Researcher: The surface this nanobody covers is a patch of strands and loops on a plasmid maintenance system killer protein from Corynebacterium. Both chains are numbered sequentially, without antibody numbering.

The target is: MEFRRNSLRRFHTNGVPPKYIPPELRAAARRKLVMIARATNINDLRIPPANHLERLSGNLDGYYSIRVNAQWRIIFIWTEKGAVDVEFTDYHH

The starting nanobody is: QVQLVESGGGLVQPGGSLRLSCAASGSIIKYNSQGWYRQAPGKQRELVAHITKSGAAVYADSVKGRFTISRDNAKNTVYLQMNSLKPEDTAVYYCNERYNIPGGGGWSLRNFYSSWGQGTQVTVSS

In silico complex, binder last:
Amino acid sequence: MEFRRNSLRRFHTNGVPPKYIPPELRAAARRKLVMIARATNINDLRIPPANHLERLSGNLDGYYSIRVNAQWRIIFIWTEKGAVDVEFTDYHH
Amino acid sequence: QVQLVESGGGLVQPGGSLRLSCAASGSIIKYNSQGWYRQAPGKQRELVAHITKSGAAVYADSVKGRFTISRDNAKNTVYLQMNSLKPEDTAVYYCNERYNIPGGGGWSLRNFYSSWGQGTQVTVSS
Repeated sequence: MEFRRNSLRRFHTNGVPPKYIPPELRAAARRKLVMIARATNINDLRIPPANHLERLSGNLDGYYSIRVNAQWRIIFIWTEKGAVDVEFTDYHH
Repeated sequence: QVQLVESGGGLVQPGGSLRLSCAASGSIIKYNSQGWYRQAPGKQRELVAHITKSGAAVYADSVKGRFTISRDNAKNTVYLQMNSLKPEDTAVYYCNERYNIPGGGGWSLRNFYSSWGQGTQVTVSS
């Protein structure tokens, strides 16, 4: 699994939280990162349904997202070798 | 602003080869990630190859073993070497670059951007 930021990689691997992730979301975000890391098929991420797995379009064409809450998502490109360009985002539709 | 210009497309027979180029300006590609996508008429744009910020390459199943993504940091250019071309590879090929621009009070993903080239046509036909 490849990350866009070293701080997010360190969060996934070592539990060191980046400042840009709200403290109340850190446990949930790390659980979602583990789900992405363990997935062997993109459709594994449809469970739980609260992930709201979505393929993005426009400028983010080629990305998928899963929700951490109503405002925050994890976005990534899905490949056979797993997720790349993984990022935590403040995303509003 | 990052601008990307694709070149190297054309008409080729099955089994042939092409090398696509994507010249970037307004960015330093070694600090970012790039990808090649393709779109056939009536289909969604699909990932062909992606090169990460660290230089790791990943490929779609349909092109694995036939296509190679690379970059030349000195020329600020991304390449797609396409070998053993098949009619189903016929599409418009787009490169993109994905980058963050610092600004506006820290790490908002409103500063996460993708730039896309205008595309280059690849046609594989006998």

How do they meet?

Modeller: The binder's CDR3 reaches target residues including Arg4, Tyr20, Leu60, Tyr63 and Thr89. CDR1 and CDR2 meet the target around Asp85, while the framework lies against its Arg55 and Asp61. All structures and binding changes here are a model's predictions, not experimental observations. Each variant is compared with the baseline, the best design so far.

Researcher: What does L109I do, in CDR3?

Modeller: It is predicted to be advantageous and becomes the baseline. Leucine lies against the target's Glu87, Phe88 and Thr89. Isoleucine instead touches Leu60 and Tyr91, and its backbone hydrogen-bonds to Thr89 and Asp90. The binder's Trp107 also gains a backbone bond with target Asp90. Isoleucine favors an extended backbone, which may help the loop pair with this strand.

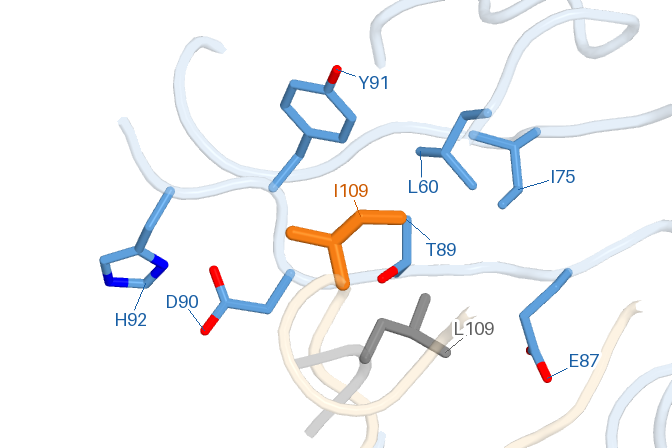
L109I near target Leu60, Thr89, Asp90 and Tyr91, with the old side chain gray, the new one orange and target residues blue. Dashes in these pictures mark polar contacts in a single prediction; the discussion ignores those that don't recur across predictions.

Researcher: And Y99R, in the same loop?

Modeller: The modelled interaction gets much weaker. Tyrosine only grazes the target's Arg4, and with arginine there is no reliable placement of the binder. Positive charge near Arg4 may be unfavorable, or the ring may support the loop.

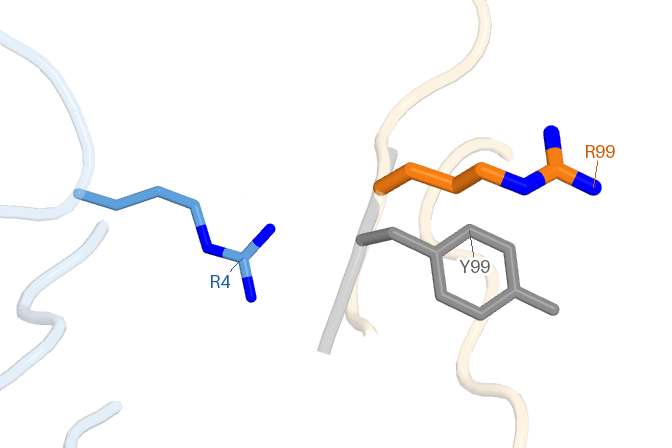
Y99R beside target Arg4.

Researcher: What about S33N, in CDR1?

Modeller: It is expected to be a weaker binder. Serine hydrogen-bonds to the target's Arg4 and Asp85, whereas asparagine keeps only Asp85. The binder's His50 also loses its hold on that aspartate. In this setting, the small hydroxyl seems to fit better between the two charged residues.

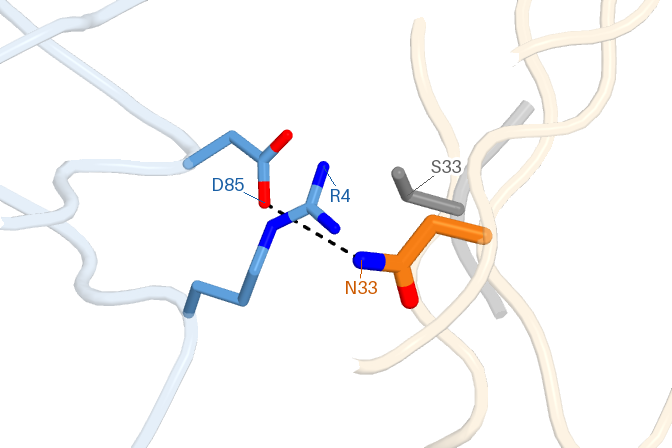
S33N with target Arg4 and Asp85.

Researcher: How does T52N/Y59V/S114H fare?

Modeller: It is far inferior by the score. In the baseline's CDR2, Thr52 rests on target Glu2 and Tyr59 brushes target Glu80, while Ser114 in CDR3 hydrogen-bonds with target Asn59. The variant has no dependable pose, so the loss cannot be traced to one change.

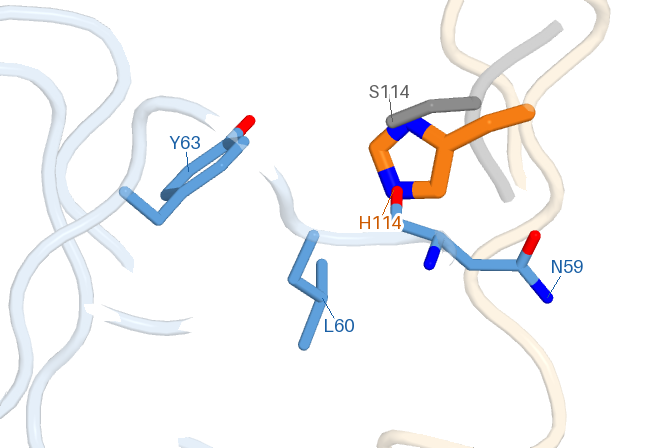
S114H near target Asn59, Leu60 and Tyr63.

Researcher: What happens with I109S/S114W?

Modeller: This variant is less likely to bind, by the model, and its position is uncertain. Serine removes the nonpolar side chain that meets target Leu60 and Tyr91, and tryptophan puts a large ring where a small residue bonds to target Asn59. Either could be responsible.

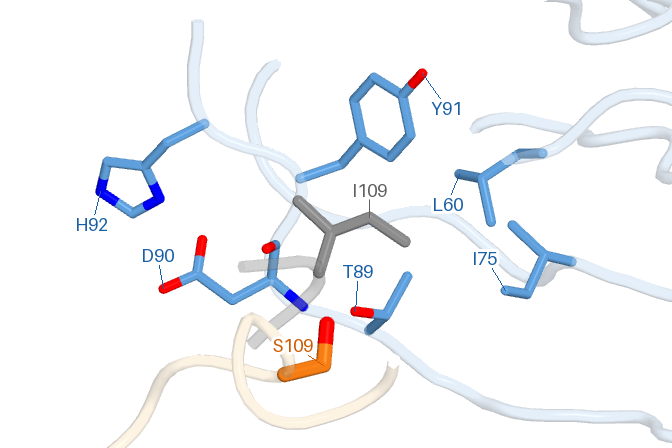
I109S near target Leu60, Asp90 and Tyr91, with the variant laid onto the earlier design's pose.

Researcher: And N100D, in CDR3?

Modeller: It is predicted to be tolerated, with no real gain, so the baseline stays. Asparagine's hydrogen bond to target Arg4 gives way to a salt bridge with Arg5. An acid suits these basic neighbors, but apparently just trades one polar contact for another.

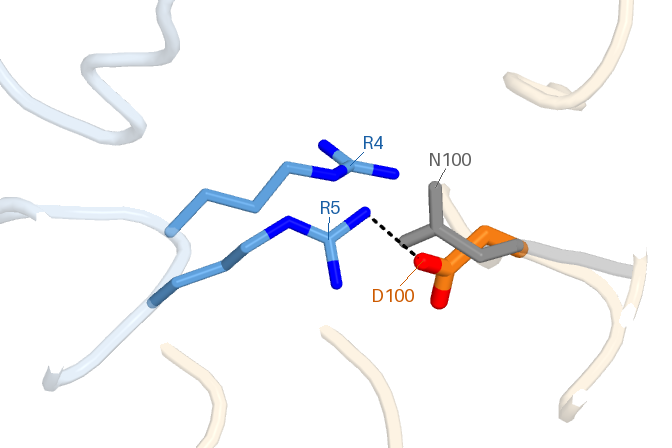
N100D with target Arg4 and Arg5.

Researcher: What comes of R98S/I109H/F112W, all in CDR3?

Modeller: The combination is predicted to be severely damaging. Arg98 normally bonds to the backbone of target Asp61 and lies on Tyr63 and Ile77. The binder's Phe112 sits among target Arg4, Leu60, Tyr63 and Ile75, with its Ile109 also on Leu60. All three are disturbed at once, and no trustworthy pose emerges to separate their effects.

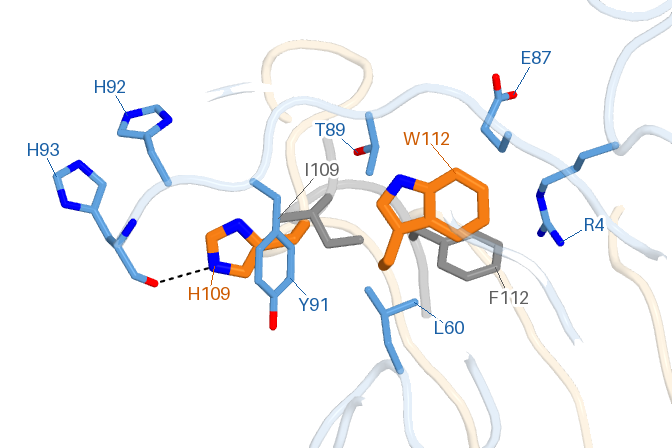
F112W and I109H near target Arg4, Leu60, Thr89 and Tyr91.

Researcher: What about V58A/W107I, spanning CDR2 and CDR3?

Modeller: It is superior by the score, and both changes carry forward. Ile107 keeps tryptophan's contacts with target Arg5, Tyr20, Thr89 and Asp90, swaps Glu87 for Phe88, and adds a backbone bond to Thr89. Ala58 retains only target Thr79, giving up Lys81 and Val84. Nearby, the binder's Leu47 settles onto target Ile77 and Thr79, and its Ala57 backbone bonds to target Lys81, although two hydrogen bonds to target Asp85 disappear. Smaller side chains may allow a closer fit, but neither change can be credited alone.

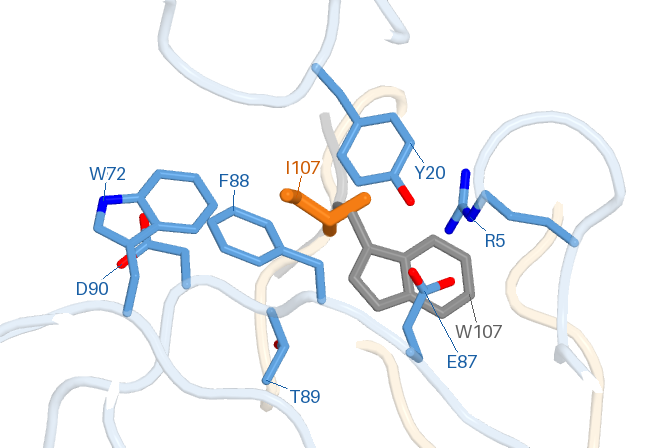
W107I among target Arg5, Tyr20, Phe88, Thr89 and Asp90.

Researcher: How about A58L/I101S/Y113E?

Modeller: The modelled interaction gets weaker. Leu58 reaches target Lys81 and Val84 as well as Thr79, but the binder's Ala57 loses its bond to Lys81. In CDR3, position 101 has no lasting contact either way, and position 113 still just skims target Asn59. The extra bulk may displace CDR2, or the other changes may unsettle CDR3.

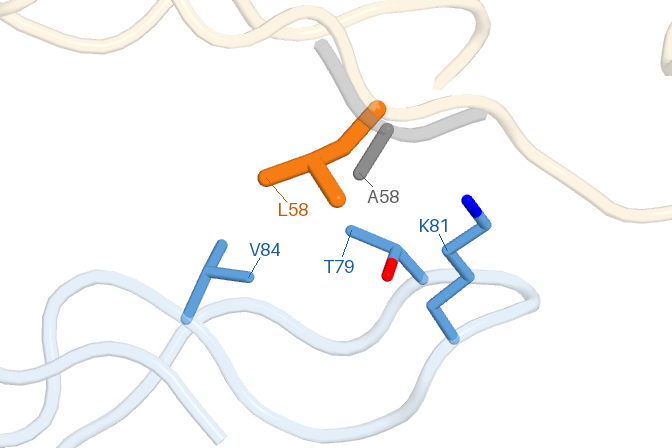
A58L against target Thr79, Lys81 and Val84.

Researcher: And S108M/F112Y/S114E, in CDR3?

Modeller: It is expected to bind more weakly, and the binder shifts. Tyr112 keeps target Arg4 and picks up Leu60, but loses Ile75, Glu87, Thr89 and a backbone bond to Asn59. Glu114 loses serine's bonds to that same asparagine, and Met108 finds no regular partner. The salt bridge from binder Arg45 to target Asp61 also breaks. The added hydroxyl or the longer acid may fit poorly here.

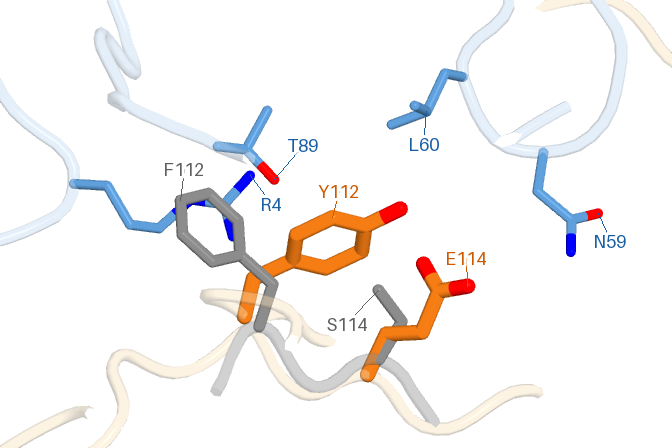
F112Y and S114E near target Arg4, Asn59 and Leu60, with the old binder laid onto the new pose.

Researcher: What does R98N do by itself?

Modeller: It is predicted to be damaging. Asparagine still touches target Tyr63, but loses Ile77 and the hydrogen bond to the Asp61 backbone. New contacts elsewhere with target Glu2 and Arg4 do not compensate. Arginine's reach probably matters, letting it lie along nonpolar side chains while donating a hydrogen bond.

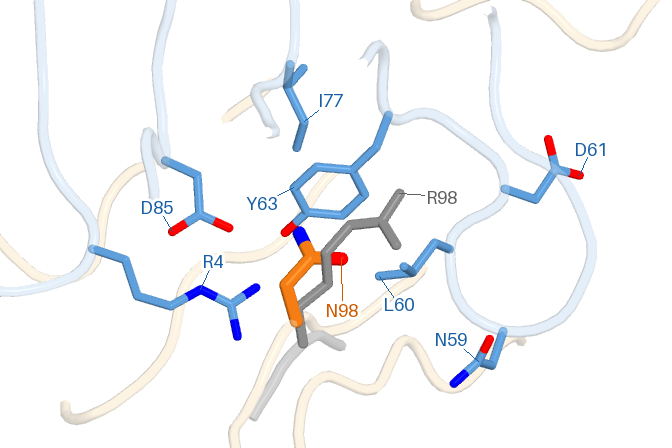
R98N near target Asp61, Tyr63 and Ile77.

Researcher: What is the prediction for T52N/N100V/G106P?

Modeller: This variant is more likely to bind, by the model, and becomes the baseline. Glycine 106 has no stable contact, whereas proline rests on target Tyr20 and Trp72, taking over Tyr20 from the binder's Ile107. Asn52 and Val100 only brush target Glu2 and Arg4, respectively. Proline stacks well on aromatic rings and stiffens loops, making it a plausible contributor, though its effect is not isolated.

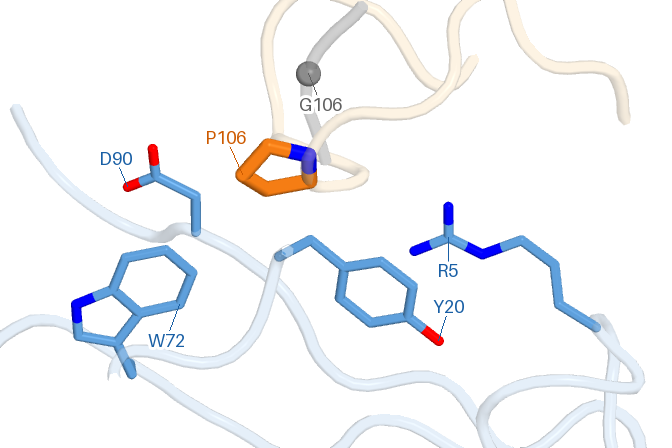
G106P beside target Tyr20 and Trp72.

Researcher: And A56D/R98N?

Modeller: It is inferior by the score. In CDR2, aspartate replaces an alanine with no persistent contact and brings negative charge near target Glu2. Asn98 gains a backbone bond to target Arg4 but again loses the bond to Asp61. That fits the need for a long side chain, and repulsion may contribute.

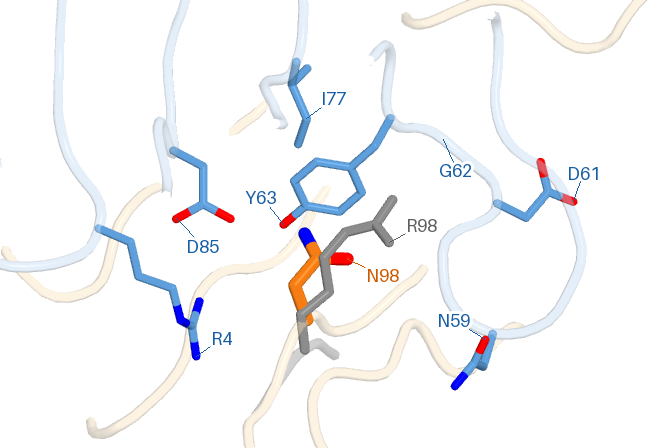
R98N near target Arg4, Asp61 and Tyr63.

Researcher: What about R98N/G104S?

Modeller: It is expected to be a much weaker binder. Asn98 hydrogen-bonds to target Tyr63 instead of the Asp61 backbone. Ser104 makes only glancing contact with target Arg5 and Tyr20, and the binder's Arg110 loses its bond to target His92. Glycine may permit a bend that serine resists, but the contacts do not explain the size of the drop.

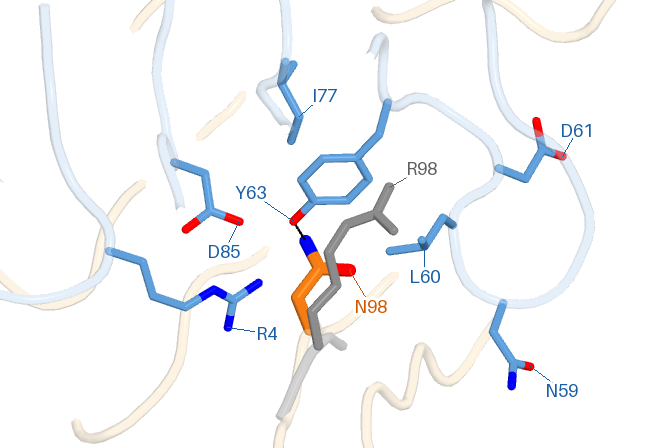
R98N with target Asn59, Asp61 and Tyr63.

Researcher: And R98N/G103T/G104S?

Modeller: The modelled interaction gets far weaker here too. Asn98 now hardly reaches target Arg4, Tyr63 or Ile77. Thr103 gains a backbone bond to target Arg5, while Ser104 remains marginal. Both variants pairing R98N with G104S suffer heavily, which casts suspicion on replacing that glycine.

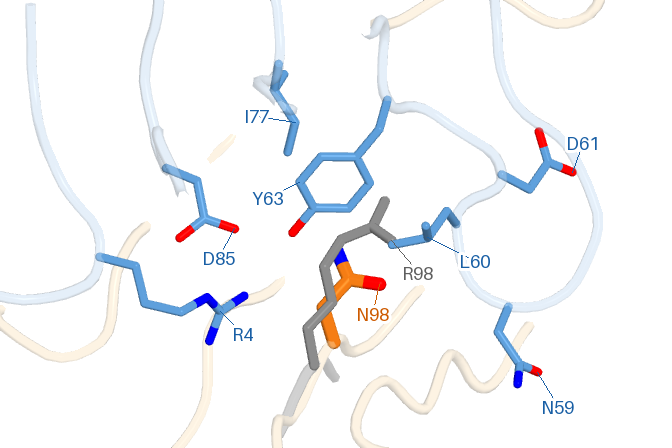
R98N near target Arg4, Tyr63 and Ile77.

Researcher: How does S33N/A57P/R98G compare?

Modeller: It is less likely to bind, by the model. Gly98 has no side chain to reach target Asp61 or Tyr63, and the binder's Phe112 and Ser114 each lose a backbone bond to target Asn59. Asn33 bonds to target Asp85 instead of Arg4, while Pro57 preserves the backbone bond to Lys81. Losing arginine is a likely factor among the three changes.

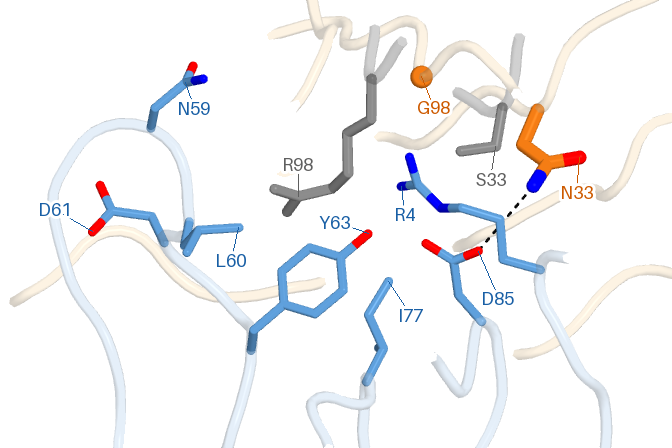
R98G and S33N near target Arg4, Asp61, Tyr63 and Asp85.

Researcher: What about S33N/A56D/G103T?

Modeller: It is predicted to be tolerated, roughly level with the baseline, and is not kept. Asn33 again trades target Arg4 for Asp85, Asp56 sits near target Glu2, and Thr103 has no consistent partner. The binder's Val100 and Ile109 gain contact with target Arg4 and Leu60, respectively, perhaps offsetting losses. The cost of S33N therefore seems to depend on context.

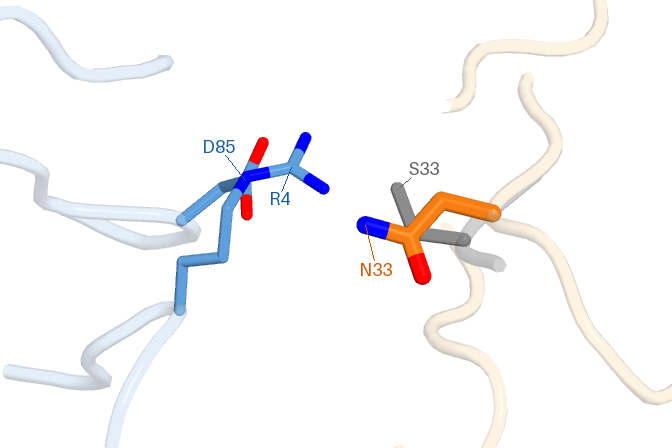
S33N beside target Arg4 and Asp85.

Researcher: Which design comes out best overall?

Modeller: The one carrying T52N/V58A/N100V/G106P/W107I/L109I. It is expected to be a far stronger binder than the start, and its interface is modelled with confidence.

Its sequence is: QVQLVESGGGLVQPGGSLRLSCAASGSIIKYNSQGWYRQAPGKQRELVAHINKSGAAAYADSVKGRFTISRDNAKNTVYLQMNSLKPEDTAVYYCNERYVIPGGGPISIRNFYSSWGQGTQVTVSS

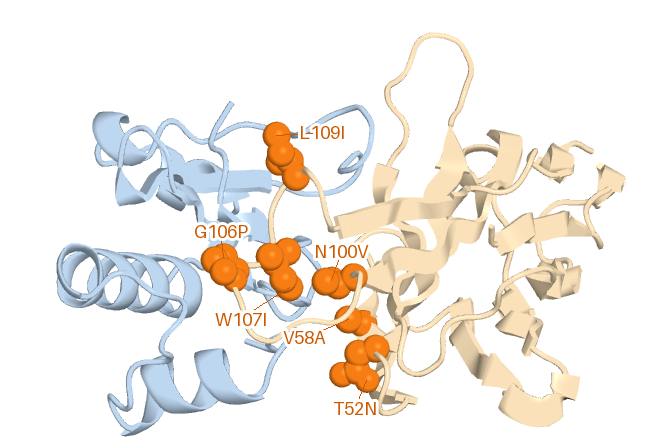
The whole final complex, with the target pale blue, the binder pale orange and side chains that differ from the start as orange spheres.

Researcher: So what does this target want from a binder?

Modeller: The predictions favor a CDR3 that pairs backbone to backbone with target Asp90, using isoleucines at binder positions 107 and 109, preceded by a proline on the target's Tyr20 and Trp72. They favor the long Arg98 reaching target Asp61 and Tyr63, the aromatic Phe112 against target Leu60, Tyr63 and Ile75, and the small, polar Ser114 at target Asn59. Around these, the binder's Leu47 and small Ala58 cover target Thr79, while its Arg45 and Lys64 form salt bridges with target Asp61 and Glu80, respectively.

The clearest things to avoid are shortening Arg98 and putting arginine at binder position 99. Enlarging Ser114 and replacing Phe112 or Gly104 also look unfavorable, though that evidence comes only from combined changes.